# Reading a Nanobody Interface on a TRAM Domain

The surface at stake is a compact patch on a TRAM domain-containing protein from Haloferax. It joins one face of a helix, the exposed edges of neighbouring strands and the loops beside them. The binder is a nanobody, a single antibody domain that reaches its target through three loops: CDR1, CDR2 and CDR3. Structures and outcomes here are all computed; the rankings come from predicted interfaces, and no affinity has been measured.

Target sequence: MSQIASKNSPDTFTIVNEVNDHGAATLRGDNGSTYHVTSYENSSFRDYLANHHAGDRVRMDIVRAGVRANVWRVSALYPGADE

Starting nanobody sequence: QVQLQESGGGLVMTGGSLRLSCAVSGRTSDIAAFAWFRQAPGKEREFVSGMIVFIDKTYSADSVKDRFTISRDKTKNTVYLQMNSLKPEDTAVYYCAAGDSLRGDSLTRESQYGYWGQGTQVTVSS

Modelled complex:
Amino acid sequence: MSQIASKNSPDTFTIVNEVNDHGAATLRGDNGSTYHVTSYENSSFRDYLANHHAGDRVRMDIVRAGVRANVWRVSALYPGADE
Amino acid sequence: QVQLQESGGGLVMTGGSLRLSCAVSGRTSDIAAFAWFRQAPGKEREFVSGMIVFIDKTYSADSVKDRFTISRDKTKNTVYLQMNSLKPEDTAVYYCAAGDSLRGDSLTRESQYGYWGQGTQVTVSS
Repeated sequence: MSQIASKNSPDTFTIVNEVNDHGAATLRGDNGSTYHVTSYENSSFRDYLANHHAGDRVRMDIVRAGVRANVWRVSALYPGADE
Repeated sequence: QVQLQESGGGLVMTGGSLRLSCAVSGRTSDIAAFAWFRQAPGKEREFVSGMIVFIDKTYSADSVKDRFTISRDKTKNTVYLQMNSLKPEDTAVYYCAAGDSLRGDSLTRESQYGYWGQGTQVTVSS
């Protein structure tokens, strides 16, 4: 299989820590990297993620929100994702 | 792989009502949002009303927000636009649209929607 991933393909993340009362969540990518989500381009994105539990997989686009910190913002959702 | 087909257009008098239907077929489990757009002769196509599938949230353009209501019947795979208190300026071709993603904060952009119907004409006469 090619290691080259399309930039236009949505990434899949596993929820490690569920959305808390401040809107923060922790995700793990398929490569094992950890992403700390702290903001959402749309409040509906927070609602979507909050309806999920640890271990669930979600398809999303995230963008880096901090200059030096490992903090991310949800920029798109693909709710039809299967596993 | 998603197909949309509008119906229910026609001629109606000012003050009347009309319900448009959008039959949705194909792979519908991936759809994140539905919308209605319209285009009057000589004008740009504009957003009318939309809905986010995974929550009960709908949006309408200010010009129609108390008169038009979008809804969905999952069992019939059909999206509706109920249009009340119709005015001559509502005359347009109405398009059903669907998107398999939500991006950013805007349901009103055509670029949110990758699947489109062929349109149905609504004509509101004085």

Residues are numbered sequentially along each chain shown, not by an antibody scheme.

The patch is mixed in character. Target residues F45, Y48, L77, Y78 and P79 offer greasy or aromatic surface, S44 and S75 are small and polar, and E41, D61 and E83 carry negative charge. In the starting model, binder residue A32 in CDR1 rests on P79, while F54 and I55 in CDR2 cover the helix. CDR3 does the most varied work: L102 lies against F45, R103 pairs with D61, and G104 makes backbone hydrogen bonds to N42 and S75. This starting design is the first current lead. Each design below adds its mutations to the current lead of the moment.

## 1. A32L

The mutation A32L is scored, and the predicted verdict is a loss, so the starting design remains the current lead. Binder residue A32 sits in CDR1, where its small side chain rests on target P79. The model gives L32 no placement that can be trusted, so its new contacts cannot be read. Leucine is much larger than alanine, and a plausible inference is that the space beside P79 does not easily take the extra bulk.

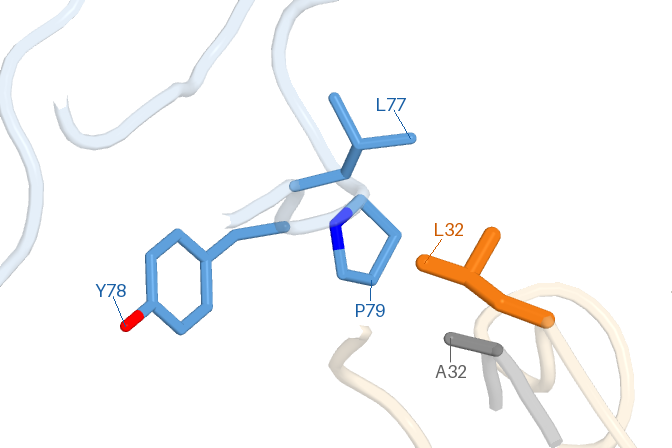
Close-up of A32L, with the old side chain in gray, the new one in orange and target residues L77, Y78 and P79 in blue. Only one of the repeated predictions is pictured each time, with dashes for its possible hydrogen bonds; the discussion ignores those that don't recur across predictions.

## 2. G104I

G104I probably makes a worse binder, according to the prediction, and is not kept. Binder residue G104 lies in CDR3 and has no side chain; its backbone hydrogen-bonds to target residues N42 and S75. The position of I104 is too uncertain to show whether those bonds survive. The likely difficulty is size: isoleucine puts a branched side chain where there was none, close to the target.

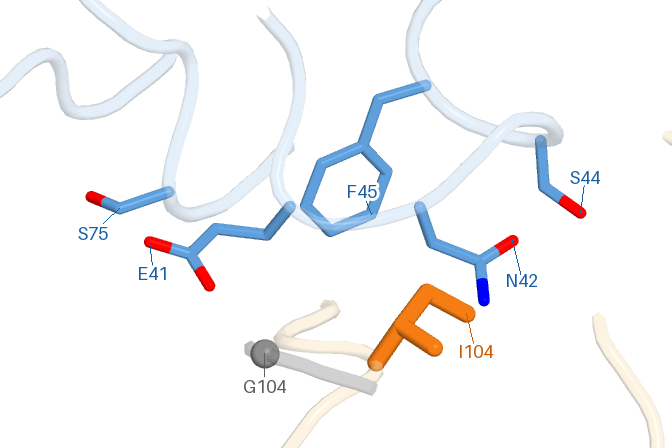
Close-up of G104I, with target residues E41, N42, S44, F45 and S75.

## 3. R103G with G104R

If the binder is edited by R103G and G104R together, it is predicted to bind less strongly than the current lead, which stays in place. The two mutations in effect slide the arginine one step along CDR3. In the lead, R103 forms a salt bridge with target D61, lies on A76 and hydrogen-bonds to Y78. G103 has no side chain to do any of this, which may explain part of the loss. The model does not place R104 reliably, and the pair cannot be separated.

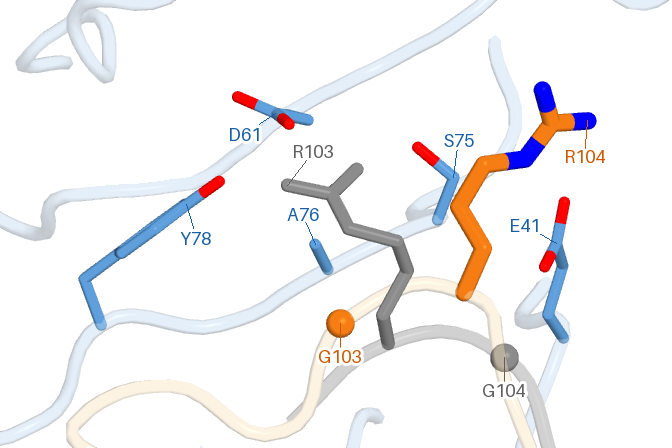
Close-up of R103G and G104R, laid onto the earlier design's pose, with target residues E41, D61, S75, A76 and Y78.

## 4. D100I with G104Y

After D100I and G104Y, the binder is expected to show a loss in affinity relative to the current lead, and neither mutation is carried forward. In CDR3, D100 only grazes target Y78 and P79, whereas G104 holds its backbone bonds to N42 and S75. Neither new side chain has a dependable position. Tyrosine is another large replacement for G104, so crowding is again a reasonable guess, but the share owed to D100I is unknown.

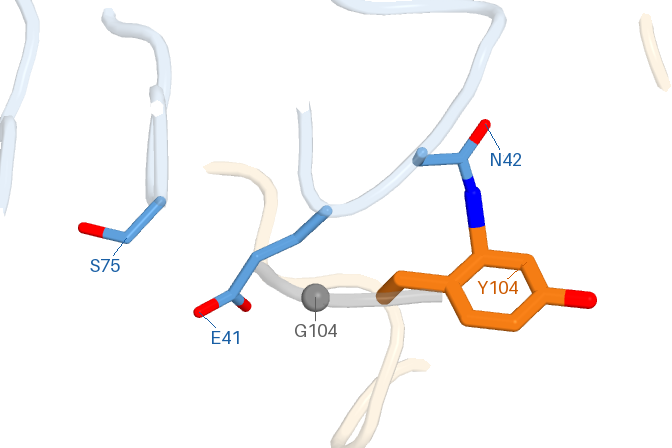
Close-up of G104Y, with target residues E41, N42 and S75.

## 5. I55N

The I55N variant, modelled in complex with the target, is seemingly a far stronger binder, and it becomes the current lead. In CDR2, I55 rests its greasy side chain on S44, a small polar residue on the target's helix. N55 makes only slight contact there, while neighbouring F54 now reaches S44 as well as its earlier partners. The gain may reflect polarity: asparagine suits a polar, water-exposed setting better than isoleucine does.

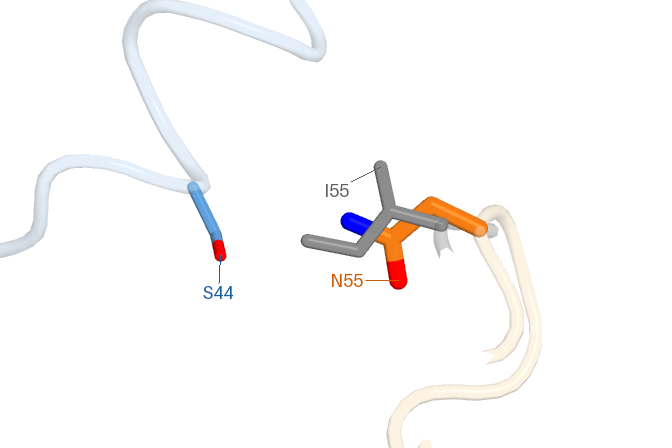
Close-up of I55N, with target residue S44.

## 6. L102F

Assuming the binder acquires L102F, the complex is predicted to be far less stable, so the lead keeps its leucine. In the lead, L102 in CDR3 nestles against target F45 and L77, and its backbone hydrogen-bonds to L77. F102 keeps that bond and its contact with F45, but shifts from L77 towards N42. The backbone bond from D105 to N42 also disappears. Phenylalanine is greasy too, so the problem is more likely its larger, flat ring than its polarity.

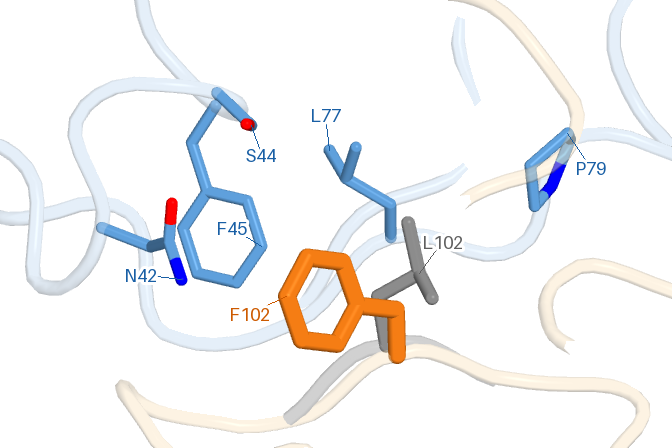
Close-up of L102F, with target residues N42, S44, F45, L77 and P79.

## 7. A32L, now alongside N55

Scored again in the new lead, A32L receives another predicted verdict of loss, and A32 stays. This time the side chain can be followed: L32 leaves target P79 for L77, while L102 gives up its own hold on L77. The two leucines appear to compete for one greasy partner. Elsewhere, D30 moves onto P79 and N55 gains hydrogen bonds to S44 and D47, yet these additions do not rescue the prediction.

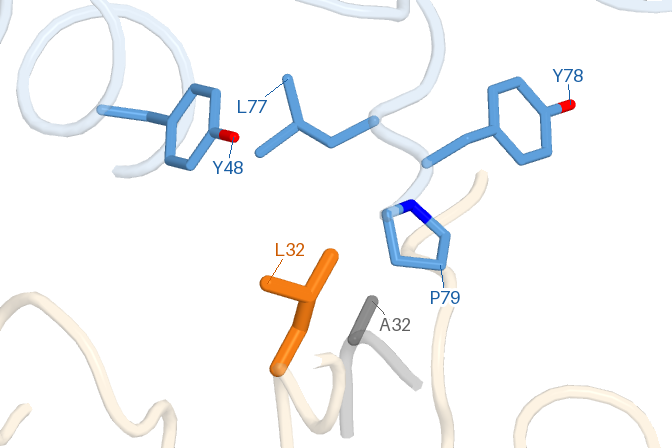
Close-up of A32L, with target residues Y48, L77, Y78 and P79.

## 8. R103K

R103K is probably a neutral change by prediction, about level with the current lead, which is retained. R103 in CDR3 pairs with target D61, covers A76 and hydrogen-bonds to Y78. K103 still lies against A76 and Y78, but the model no longer shows the salt bridge or the hydrogen bond. Lysine keeps the positive charge near D61, which may be why so little changes.

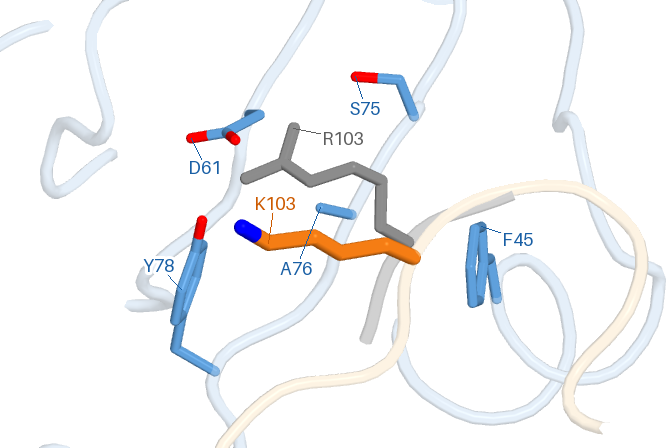
Close-up of R103K, with target residues F45, D61, S75, A76 and Y78.

## 9. L102F with D105N

If the binder is edited by L102F and D105N, it is predicted to bind far less strongly, and both are dropped. F102 again holds target F45 and the backbone bond to L77 while losing its side-chain contact with L77. At the far end of CDR3, D105 trades its backbone bond to N42 for light touches on E41 and N42. L102F alone already carries a large predicted loss, so it may account for this one; the pair itself does not show what D105N adds.

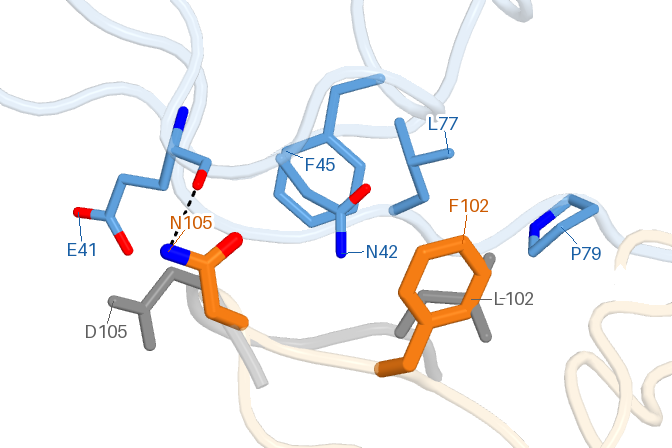
Close-up of L102F and D105N, with target residues E41, N42, F45, L77 and P79.

## 10. D105N

After D105N alone, the binder is expected to show parity in affinity with the current lead, which keeps its aspartate. The backbone bond to target N42 is gone, and N105 settles against E41 instead. Asparagine is close to aspartate in size but uncharged. Losing a negative charge beside the acidic E41 may offset the lost bond. The result also makes L102F the likelier source of the previous design's loss.

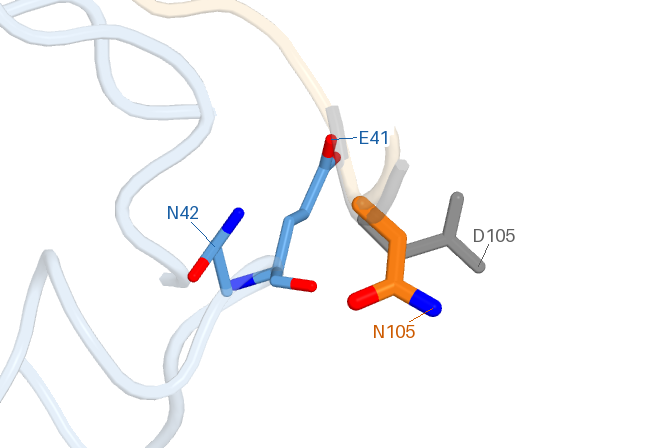
Close-up of D105N, with target residues E41 and N42.

## 11. V53P with G104P

The variant with V53P and G104P, modelled in complex with the target, is seemingly a far weaker binder, and the lead is unchanged. V53 in CDR2 makes only passing contact with target D82, while G104 shares a backbone hydrogen bond with S75. Neither proline is placed with confidence. Proline is rigid, so it may disturb the backbone that G104 uses, but the design does not isolate either mutation.

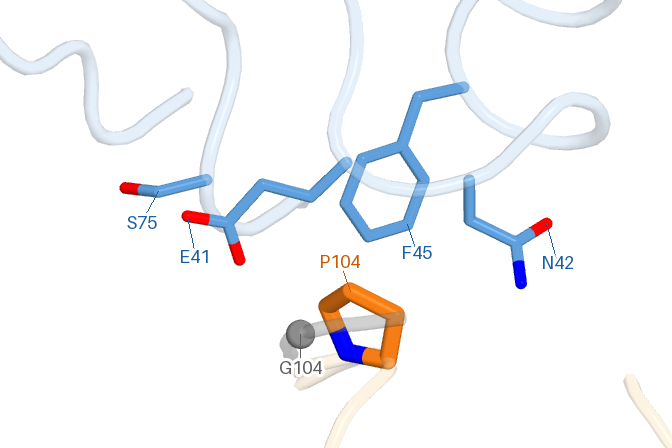
Close-up of G104P, with target residues E41, N42, F45 and S75.

## 12. N55K

Assuming the binder acquires N55K, the complex is predicted to be less stable, so N55 stays. Asparagine touches target S44 only lightly; K55 instead reaches D47 and forms a salt bridge. On paper that is a gain, and the contacts do not clearly explain the loss. The backbone bond from D105 to N42 vanishes too, but D105N loses the same bond at no predicted cost.

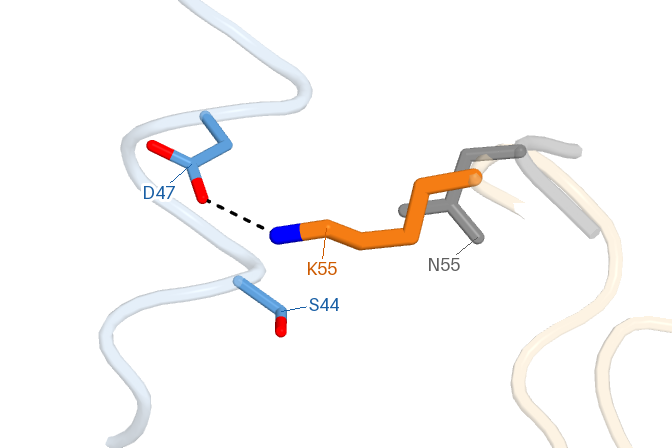
Close-up of N55K, with target residues S44 and D47.

## 13. L102K

L102K is scored with a predicted verdict of heavy loss, and the leucine is kept. L102 fills a greasy spot between target F45 and L77. K102 has no reliable position in the model, so its contacts remain unknown. The simplest inference is that a charged side chain is a poor substitute where the neighbours are greasy.

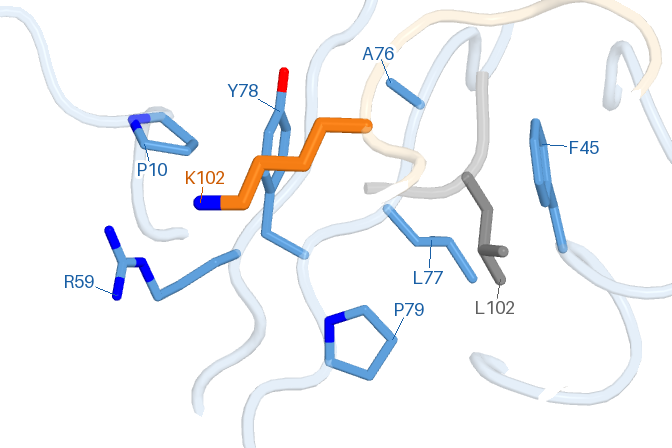
Close-up of L102K, laid onto the earlier design's pose, with target residues including F45, L77, Y78 and P79.

## 14. S29W with L102H

S29W with L102H probably makes a much worse binder, the prediction suggests, and neither mutation is adopted. S29 in CDR1 lies against target A81 and shares a backbone hydrogen bond with it; L102 holds F45 and L77. Both replacements are poorly resolved. Histidine is more polar than leucine and so a doubtful match for that greasy spot, but the bulky tryptophan may contribute as well.

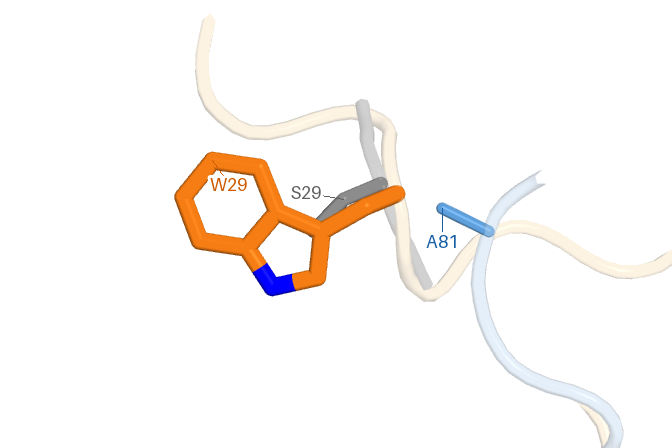
Close-up of S29W, laid onto the earlier design's pose, with target residue A81.

## 15. D105W

If the binder is edited by D105W, it is predicted to bind far less strongly, and D105 remains. W105 lies against target E41 and the backbone bond to N42 is lost, just as with D105N. Here, however, R103 also loses its contact with A76. Since the small asparagine is tolerated, tryptophan's bulk is the likelier fault.

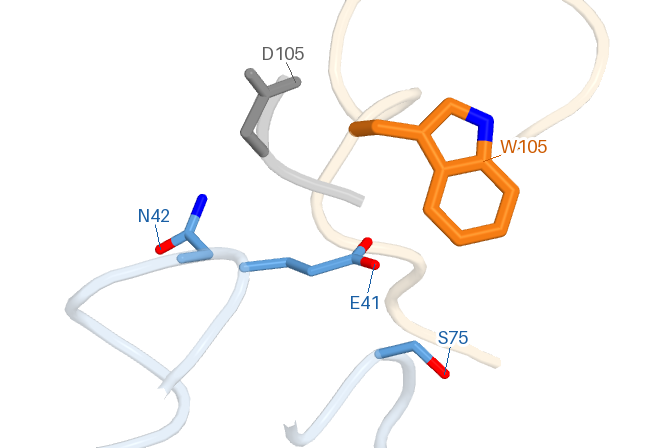
Close-up of D105W, with target residues E41, N42 and S75.

## 16. D30S with D100T

After D30S and D100T, the binder is expected to show a gain in affinity over the current lead, and both mutations are carried forward. D30 in CDR1 skims target G80 and A81; S30 does the same and also meets E83. In CDR3, D100 brushes Y78, and T100 adds a light touch on L77. The pair removes two negative charges, one of them near acidic E83, which may help. Which mutation matters more is unresolved. D105 loses its bond to N42 here without spoiling the gain.

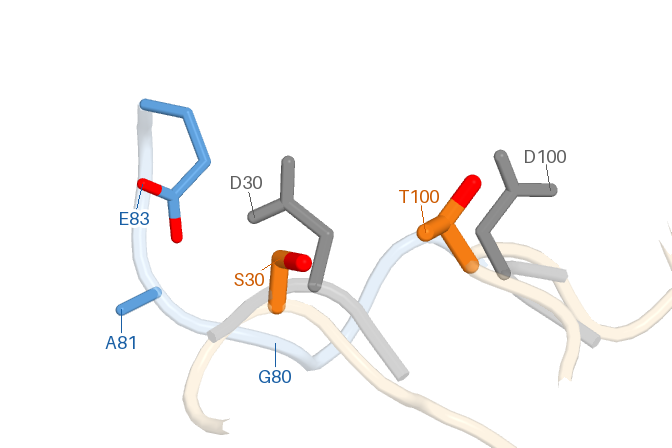
Close-up of D30S and D100T, with target residues G80, A81 and E83.

## The best design

The best design carries I55N, D30S and D100T. It is predicted to be far better than the starting nanobody, although its modelled interface earns only moderate confidence.

Final nanobody sequence: QVQLQESGGGLVMTGGSLRLSCAVSGRTSSIAAFAWFRQAPGKEREFVSGMIVFNDKTYSADSVKDRFTISRDKTKNTVYLQMNSLKPEDTAVYYCAAGTSLRGDSLTRESQYGYWGQGTQVTVSS

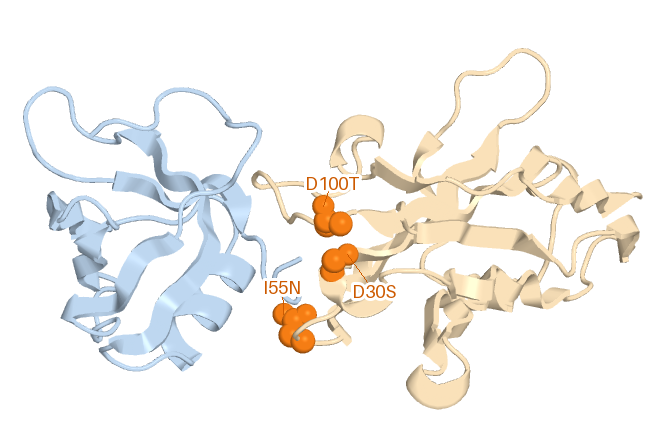
The whole final complex, with the target in pale blue, the binder in pale orange and the side chains that differ from the start as orange spheres.

## What this target wants from a binder

The predictions favor a greasy centre with polar and charged contacts around it. Binder position 102 is the most demanding: leucine fits between target F45 and L77, phenylalanine alone and lysine alone are each predicted to cost a great deal, and histidine fares badly in a pair. F54 supports this centre by covering S44, Y48, L77 and P79, though no substitute for it is tried.

Position 103 wants a positive charge near D61; arginine and lysine are predicted to do equally well. Position 104 is best left as glycine, whose backbone bonds to S75. Isoleucine alone is unfavorable there, and arginine, tyrosine and proline all appear in losing pairs.

In CDR1, position 32 favors small alanine over leucine. S29 bonds to A81 and E83, and R27 forms a salt bridge with E83, so polar or positive side chains look sensible near that acidic residue. Serine at position 30 fits the same picture, but its benefit is not separated from that of T100.

At position 55, asparagine is preferred to both isoleucine and lysine, so even a new salt bridge is no guarantee of a gain. Position 105 accepts aspartate or asparagine but not bulky tryptophan, and its bond to N42 seems dispensable. Above all, the predictions advise against adding bulk where CDR3 runs close to the target, and against placing charge in the greasy centre.